# Side-chain replacements in a minibinder against RNA polymerase subunit sigma-24

Target, RNA polymerase subunit sigma-24 from the Microgenomates group: MIQPVKAACTTYSDQELVKTVCDGNLEAYAQIVRRYESKLLRYANSIVKNPEDAQDCVQESFISAYKNLRSFDLAKPFSSWIYRIVHNQAISKWRKKKEVSMEILGDTIESTENLEESFEQKTTIKQVRDCIQHLPVVYAEVVYLHNIEGYSYEEVSAIVQKPKGTVSVLIMRAKKMLRVLCEKEKHEPNSKR

Starting binder, 63 residues: PTPRARAEIVLIERELRRVRAGWREYERRYGPLLSPEEYLAASRAFTMAGVALFKQKMEREAQ

Backbone model:
Amino acid sequence: MIQPVKAACTTYSDQELVKTVCDGNLEAYAQIVRRYESKLLRYANSIVKNPEDAQDCVQESFISAYKNLRSFDLAKPFSSWIYRIVHNQAISKWRKKKEVSMEILGDTIESTENLEESFEQKTTIKQVRDCIQHLPVVYAEVVYLHNIEGYSYEEVSAIVQKPKGTVSVLIMRAKKMLRVLCEKEKHEPNSKR
Amino acid sequence: PTPRARAEIVLIERELRRVRAGWREYERRYGPLLSPEEYLAASRAFTMAGVALFKQKMEREAQ
């Protein structure tokens, strides 16, 4: 009934693929791109909040990752390394757009601390991802990695280049904001269709 | 790099710009008509075209 999956024959570790790419095999790099493209697009979009910009960011990130592939430390997780490249590209693109629309009064990092504390929730991953779109970037960048992708605080710290203690506090605050936002999203009527 | 390699690098950089512009036009014209899987496949094809050109550029820079 169920067809045998060829995963064991065609599923290579990231490290195996990287070694093969470094030997000149671009098909191995296409496999890396297939493995990561959807996840990276969603993460980039959580930061830049624009699908076209997220697409540009991820494409540029894959080219940059290829350029720097030989300096990747094979003893460390490739996933954290590629996410860090995407993170840096996405933050850079987001900052450039923010600078164009920036107010005269300086730093543009937004704080949102007046959130509802009521909760009555049973939320799907899709609902959480949609709510993350409404978070300020400083919270979206960490809570996405931890709560959607499952990275540890230590891994998130390495990806976003912030201390673990800072990451922990930001995630705690982001989860409080998400409870309020996801509660509102749950009760909001879908009048468009 | 040799004078020939430098000339080839210029041509490769022009092709990199053409690939990026080609993706923007393709995505603009056909993106809304593609299924999610088709969109990703097209995006990946353009990404790999860029990677292949960049590989060629690096090879010329080493000359």

The site is a helical face of the target. Target residues L26, Y29, A30, V33, F62, I63 and Y66 form a hydrophobic patch, bordered by R34, E37 and K67 and by a polar stretch of E52, Q55, D56, Q59 and E60. The binder's second helix lies along the patch, presenting R44, T47, M48, V51, F54, K55 and M58. Its first helix faces the polar stretch with R20, W23 and E27.

All structures and effects described here are computed, and none has been confirmed by experiment. Each step modifies the template, meaning the best design so far, and is compared with it.

## 1. L40G and V51T

In the starting binder, L40 rests against target E37, and V51 sits among target Y29, I63 and Y66. With both replaced, predicted binding is much weaker, and the template stays.

The variant has no reliable pose, so its contacts are unknown. Glycine may loosen the helix, and threonine may put a hydroxyl in a nonpolar spot, but the two effects cannot be separated.

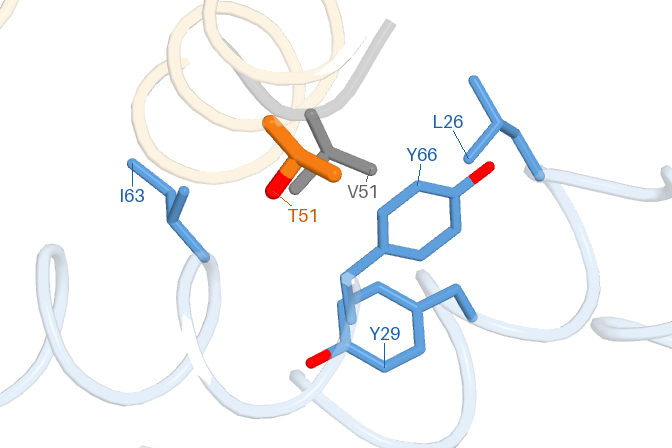
Binder replacement V51T, with the old side chain in gray, the new one in orange, and target L26, Y29, I63 and Y66 in blue. These views use one predicted model apiece and draw its polar contacts as dashes; the text counts only contacts that most of the models share.

## 2. M48R

Binder M48 lies against target L26, Y29 and A30. Arginine here is predicted to weaken binding greatly and is not kept.

The binder can no longer be placed with confidence. The likely reason is that a flexible nonpolar side chain suits this hydrophobic surface, whereas a charged group would have to shed water without finding a partner.

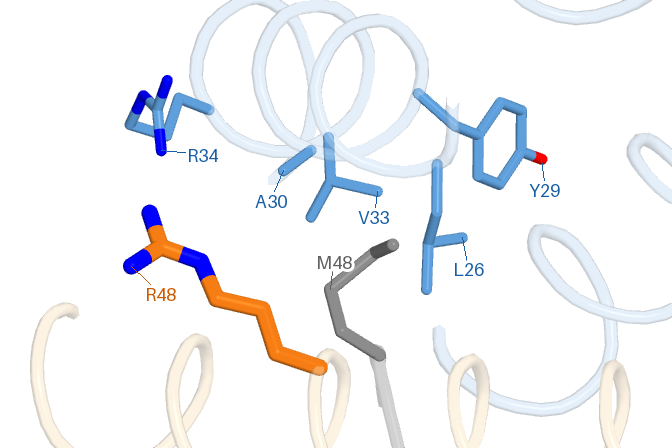
Binder replacement M48R beside target L26, Y29, A30, V33 and R34.

## 3. R20K

Binder R20 forms salt bridges with target D56 and E60 and also leans on E60. With lysine, predicted binding is about the same, so the template keeps arginine.

K20 retains only the salt bridge to target E60. A positive charge near E60 may be sufficient, with the link to D56 adding little.

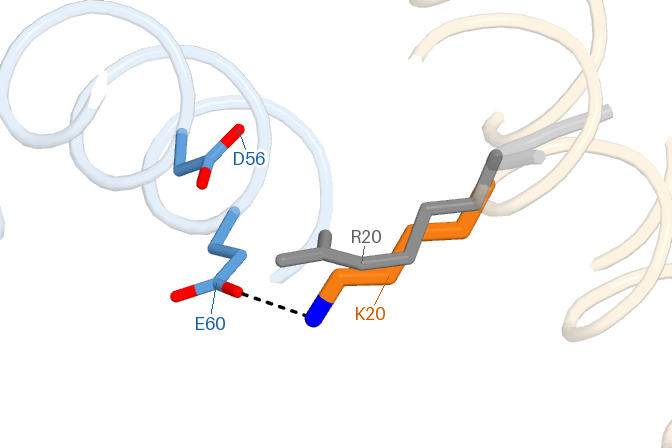
Binder replacement R20K with target D56 and E60.

## 4. L40R and V51Y

This step replaces binder L40, next to target E37, and binder V51, which meets target Y29, I63 and Y66. The predicted effect is strongly negative, and both replacements are dropped.

No dependable pose emerges. Tyrosine may be too large for the space valine fills. Together with step 1, this hints that position 51 suits a small nonpolar residue, although position 40 changes in both steps too.

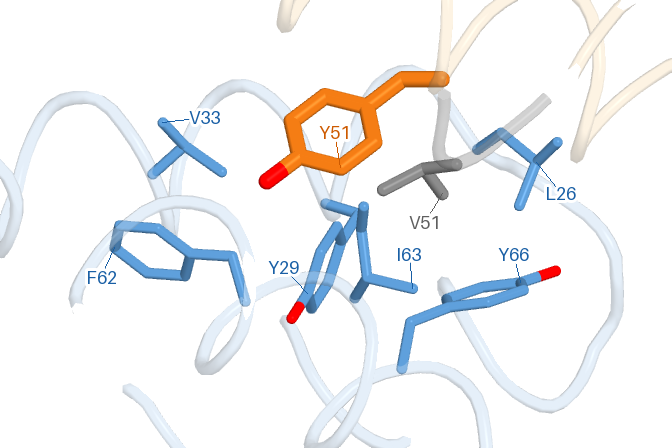
Binder replacement V51Y among target L26, Y29, V33, F62, I63 and Y66.

## 5. F46A and F54D

Binder F46 only grazes target Q59, while binder F54 lies on target I63 and K67. Predicted binding is much weaker with the pair replaced, leaving the template unchanged.

The modelled complex is too uncertain to read contacts from. Losing both rings removes considerable nonpolar surface, and aspartate is a poor helix former. Either could contribute.

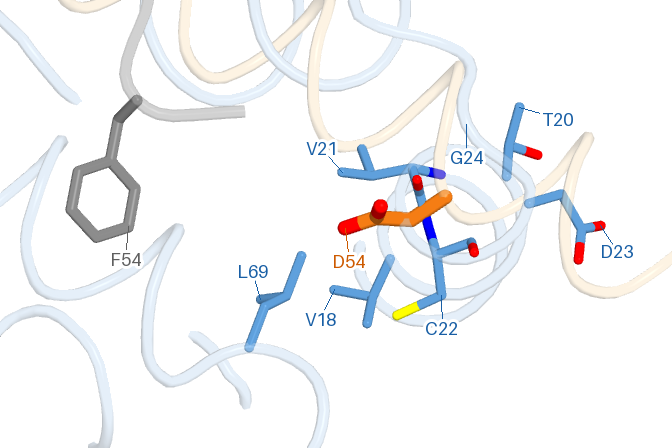
Binder replacement F54D, laid onto the template's pose, with target V18, T20, V21, C22, D23, G24 and L69.

## 6. S43W and T47H

Binder S43 makes a hydrogen bond to target Q55, and binder T47 touches target F62. Together the replacements are predicted to weaken binding sharply, and neither is carried forward.

The variant's position on the target is unresolved. Two small residues one helical turn apart become bulky rings, which may keep the helix from approaching the target closely.

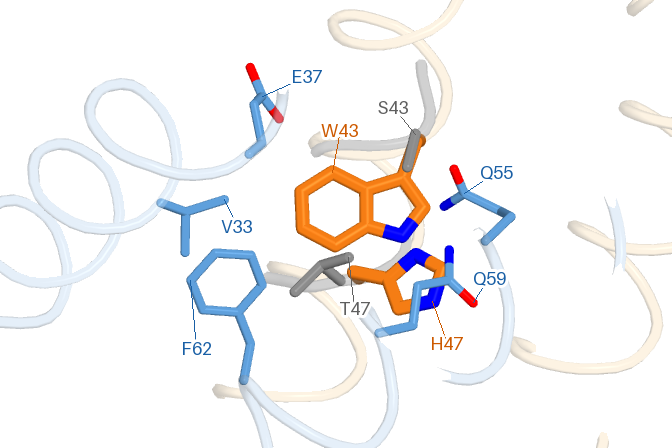
Binder replacements S43W and T47H, laid onto the template's pose, with target V33, E37, Q55, Q59 and F62.

## 7. L40A

Binder L40, which contacts target E37, is now replaced alone. Predicted binding is weaker, and leucine stays.

A40 hardly reaches target E37, and a new contact between binder F54 and target Y66 does not compensate. Leucine probably supplies useful packing against the carbon stem of the glutamate. Its loss may also account for part of the results in steps 1 and 4.

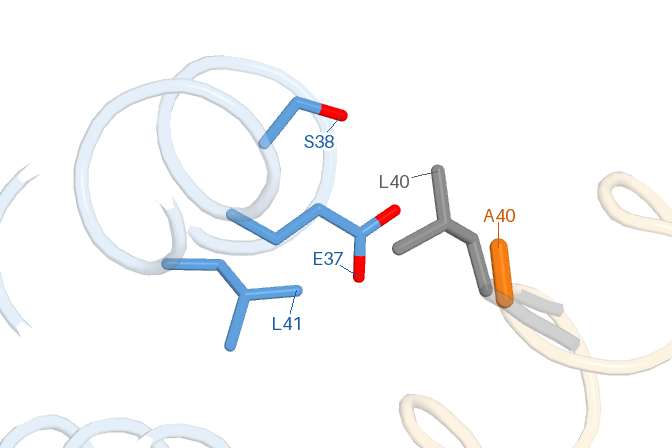
Binder replacement L40A near target E37, S38 and L41.

## 8. Y39R and F54E

Binder Y39 has marginal contact with target Q55, and binder F54 rests on target I63 and K67. The predicted effect is positive, and the variant with both replacements becomes the template.

R39 makes no consistent contact with the target, while E54 lies along target I63, Y66 and K67. Glutamate may preserve packing through its methylene groups while bringing a negative charge near K67, though no salt bridge is seen. R39 could act indirectly, so neither replacement can take sole credit.

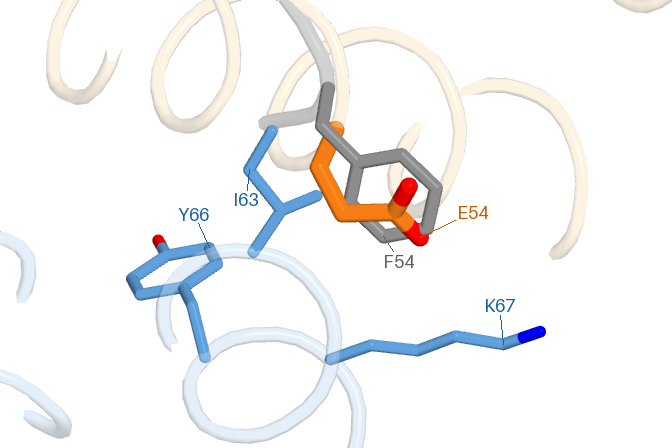
Binder replacement F54E with target I63, Y66 and K67.

## 9. E54D

Binder E54, in contact with target I63, Y66 and K67, is shortened by one methylene. This is predicted to weaken binding, so the template retains glutamate.

D54 still meets target Y66 and K67 but loses I63, while binder K55 gains contact with target G24. Since the charge is unchanged, shorter reach or lower helix propensity is the likely cause. The same drawback may contribute in step 5.

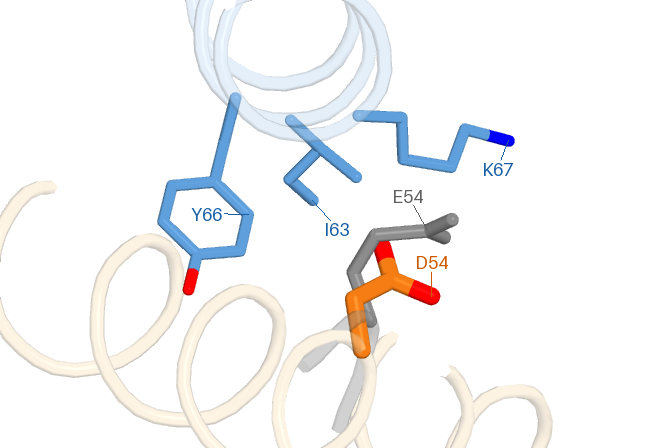
Binder replacement E54D with target I63, Y66 and K67.

## 10. W23Q

Binder W23 lies over target Q55 and Q59. Glutamine leaves predicted binding essentially unchanged and is not adopted.

Q23 stays against target Q55 and hydrogen-bonds to Q59, and binder E27 gains a hydrogen bond to target Q55. On this polar surface, hydrogen bonding appears able to stand in for the packing of a large ring.

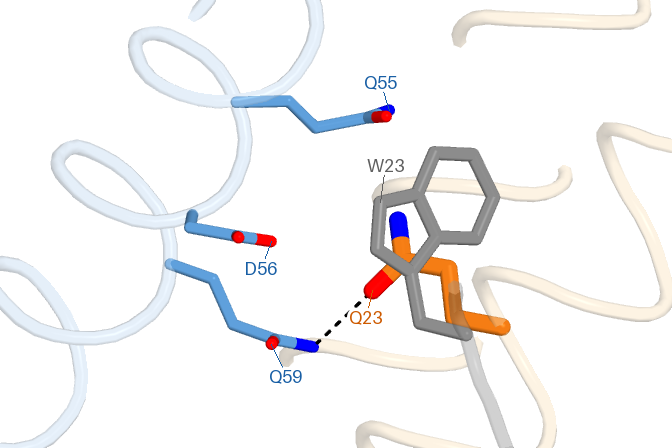
Binder replacement W23Q beside target Q55, D56 and Q59.

## 11. R44K

Binder R44 stretches across target V33, R34 and E37, forming a salt bridge with E37 despite the nearby positive charge of R34. With lysine, the predicted effect is negative, and arginine remains.

K44 touches only target V33. The salt bridge is gone, although binder S43 picks up a hydrogen bond to target E37. Arginine's length and broad guanidinium group probably let it pack and pair at once, which charge alone does not achieve.

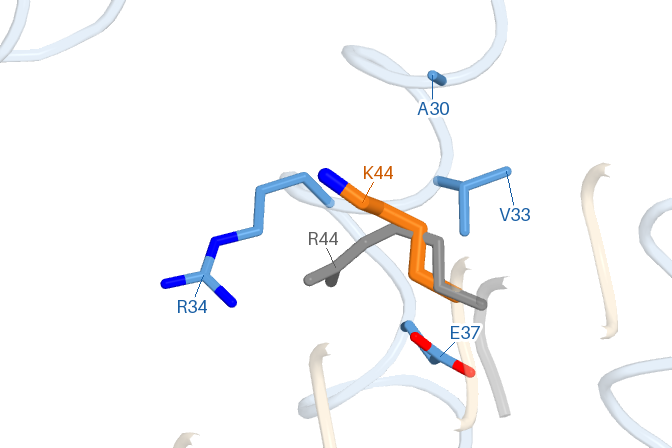
Binder replacement R44K with target A30, V33, R34 and E37.

## 12. G50M

Binder G50, lacking a side chain, scarcely meets target I63. Methionine is predicted to strengthen binding and joins R39 and E54 in the new template.

M50 packs against target I63. Binder F46 now rests on target Q59, and binder K55 reaches target G24. In exchange, target Q55 loses its packing with binder W23 and its hydrogen bond with binder S43, and binder R24 loses a salt bridge to target D56. Methionine probably fills a gap over hydrophobic surface, and it may also steady the helix relative to glycine.

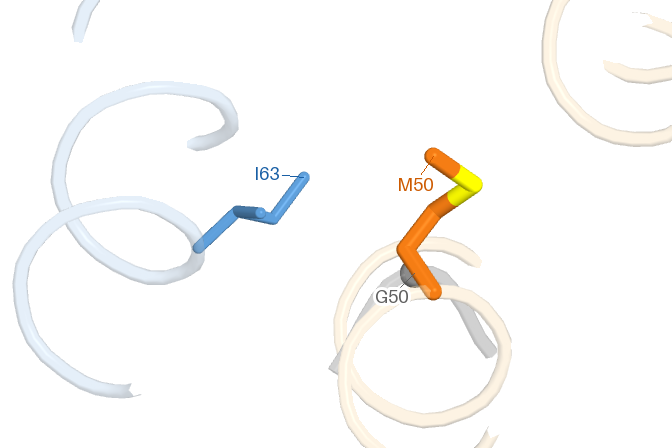
Binder replacement G50M next to target I63.

## 13. R44H and F46E

In the template, binder R44 contacts target V33 and R34 and pairs with E37, while binder F46 sits on target Q59. Predicted binding is weaker with the two replacements, which are discarded.

H44 touches target A30, V33 and R34 but not E37, and E46 only brushes target Q59. Binder T47 and E54 gain contacts with target V33 and I63, respectively. However, binder R20 loses its salt bridge to target E60, and binder W23 and S43 lose their packing and hydrogen bond with target Q59. The missing E37 salt bridge echoes step 11 and is a plausible cause, though F46E may share responsibility.

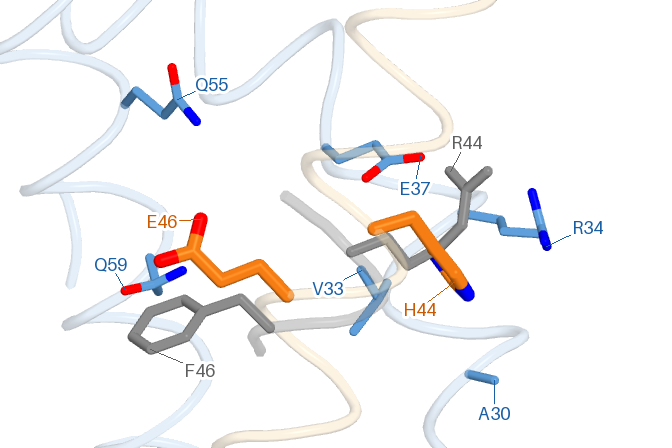
Binder replacements R44H and F46E with target A30, V33, R34, E37, Q55 and Q59.

## 14. F46Y

Binder F46, lying against target Q59, gains a hydroxyl. The predicted effect is neutral, and the template keeps phenylalanine.

Y46 makes the same contact with target Q59. The shared ring seems to provide the packing, with no evident role for the hydroxyl.

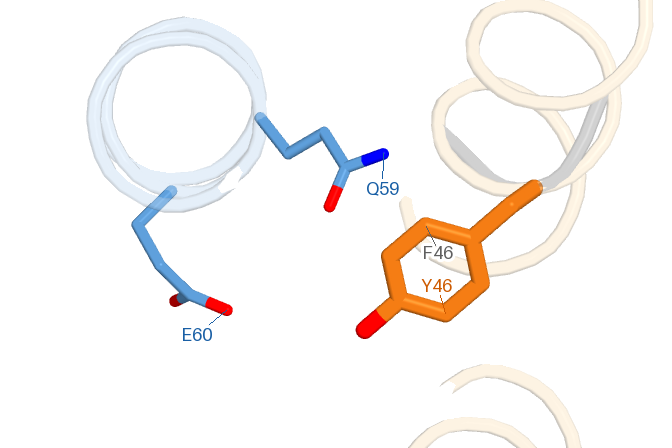
Binder replacement F46Y near target Q59 and E60.

## 15. A52H

Binder A52 is just within reach of target L26. With histidine, predicted binding hardly changes, and alanine stays.

Binder H52 and V51 both now rest against target L26. The contacts do not explain why this added packing brings no gain.

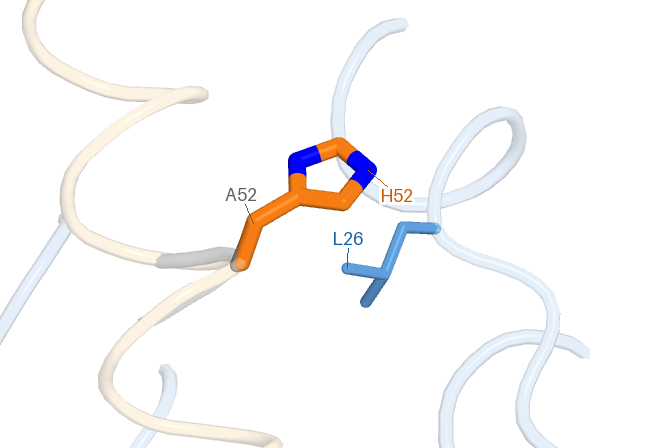
Binder replacement A52H beside target L26.

## 16. F46Y and T47I

Binder F46 contacts target Q59, and binder T47 contacts target F62. The pair leaves predicted binding about level, so the template stands.

Y46 remains on target Q59, I47 reaches target V33, Q59 and F62, and binder V51 gains target L26. Since F46Y alone is neutral, isoleucine appears to be tolerated without benefit, perhaps because it shares threonine's branched shape.

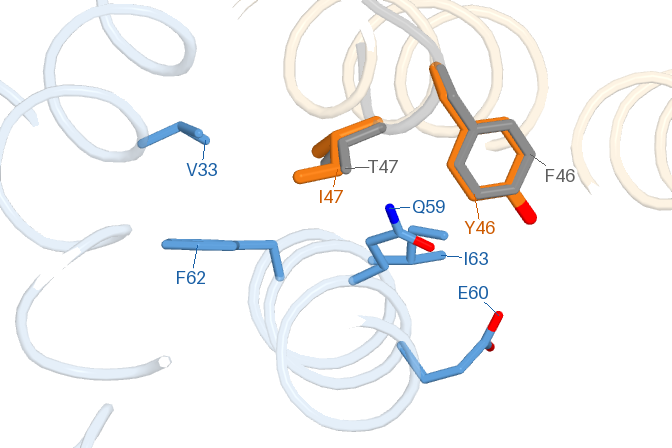
Binder replacements T47I and F46Y with target V33, Q59, E60, F62 and I63.

## The final design and what the predictions favor

The best design overall is the template from step 12: PTPRARAEIVLIERELRRVRAGWREYERRYGPLLSPEERLAASRAFTMAMVALEKQKMEREAQ

It carries Y39R, G50M and F54E. Its predicted binding is much stronger than that of the starting binder, and its interface is modelled with confidence.

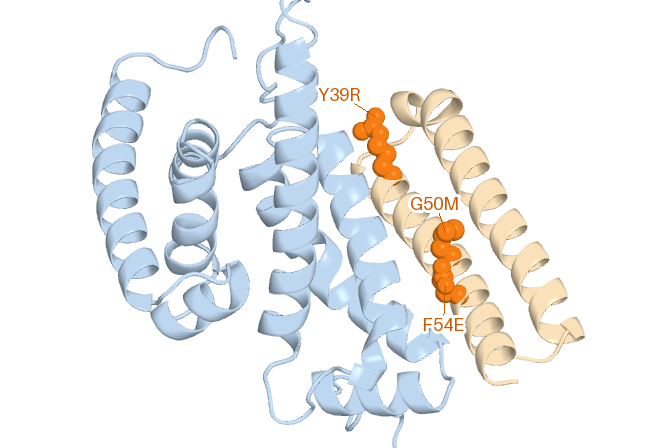
The whole final complex, with the target in pale blue, the binder in pale orange, and side chains that differ from the start as orange spheres.

The predictions favor a binder whose second helix covers the hydrophobic patch with well-fitted nonpolar side chains. Binder M48 lies on target L26, Y29 and A30, binder M50 on target I63, and binder V51 on target Y29 and Y66. Single replacements support the two methionines, while the case for valine rests on paired ones.

Around the patch, reach appears to matter alongside charge. The favored binder residues are leucine at 40 against target E37, arginine at 44 for a salt bridge to that same residue, and glutamate rather than aspartate at 54 beside target K67. Other binder positions allow a choice: arginine or lysine at 20, tryptophan or glutamine at 23, phenylalanine or tyrosine at 46, alanine or histidine at 52, and apparently threonine or isoleucine at 47.

The predictions argue against arginine at binder position 48 and against shortening L40, R44 or E54. With less certainty about the individual causes, they also disfavor polar or bulky residues at 51, large rings at 43 and 47 together, and removal of the ring at 46.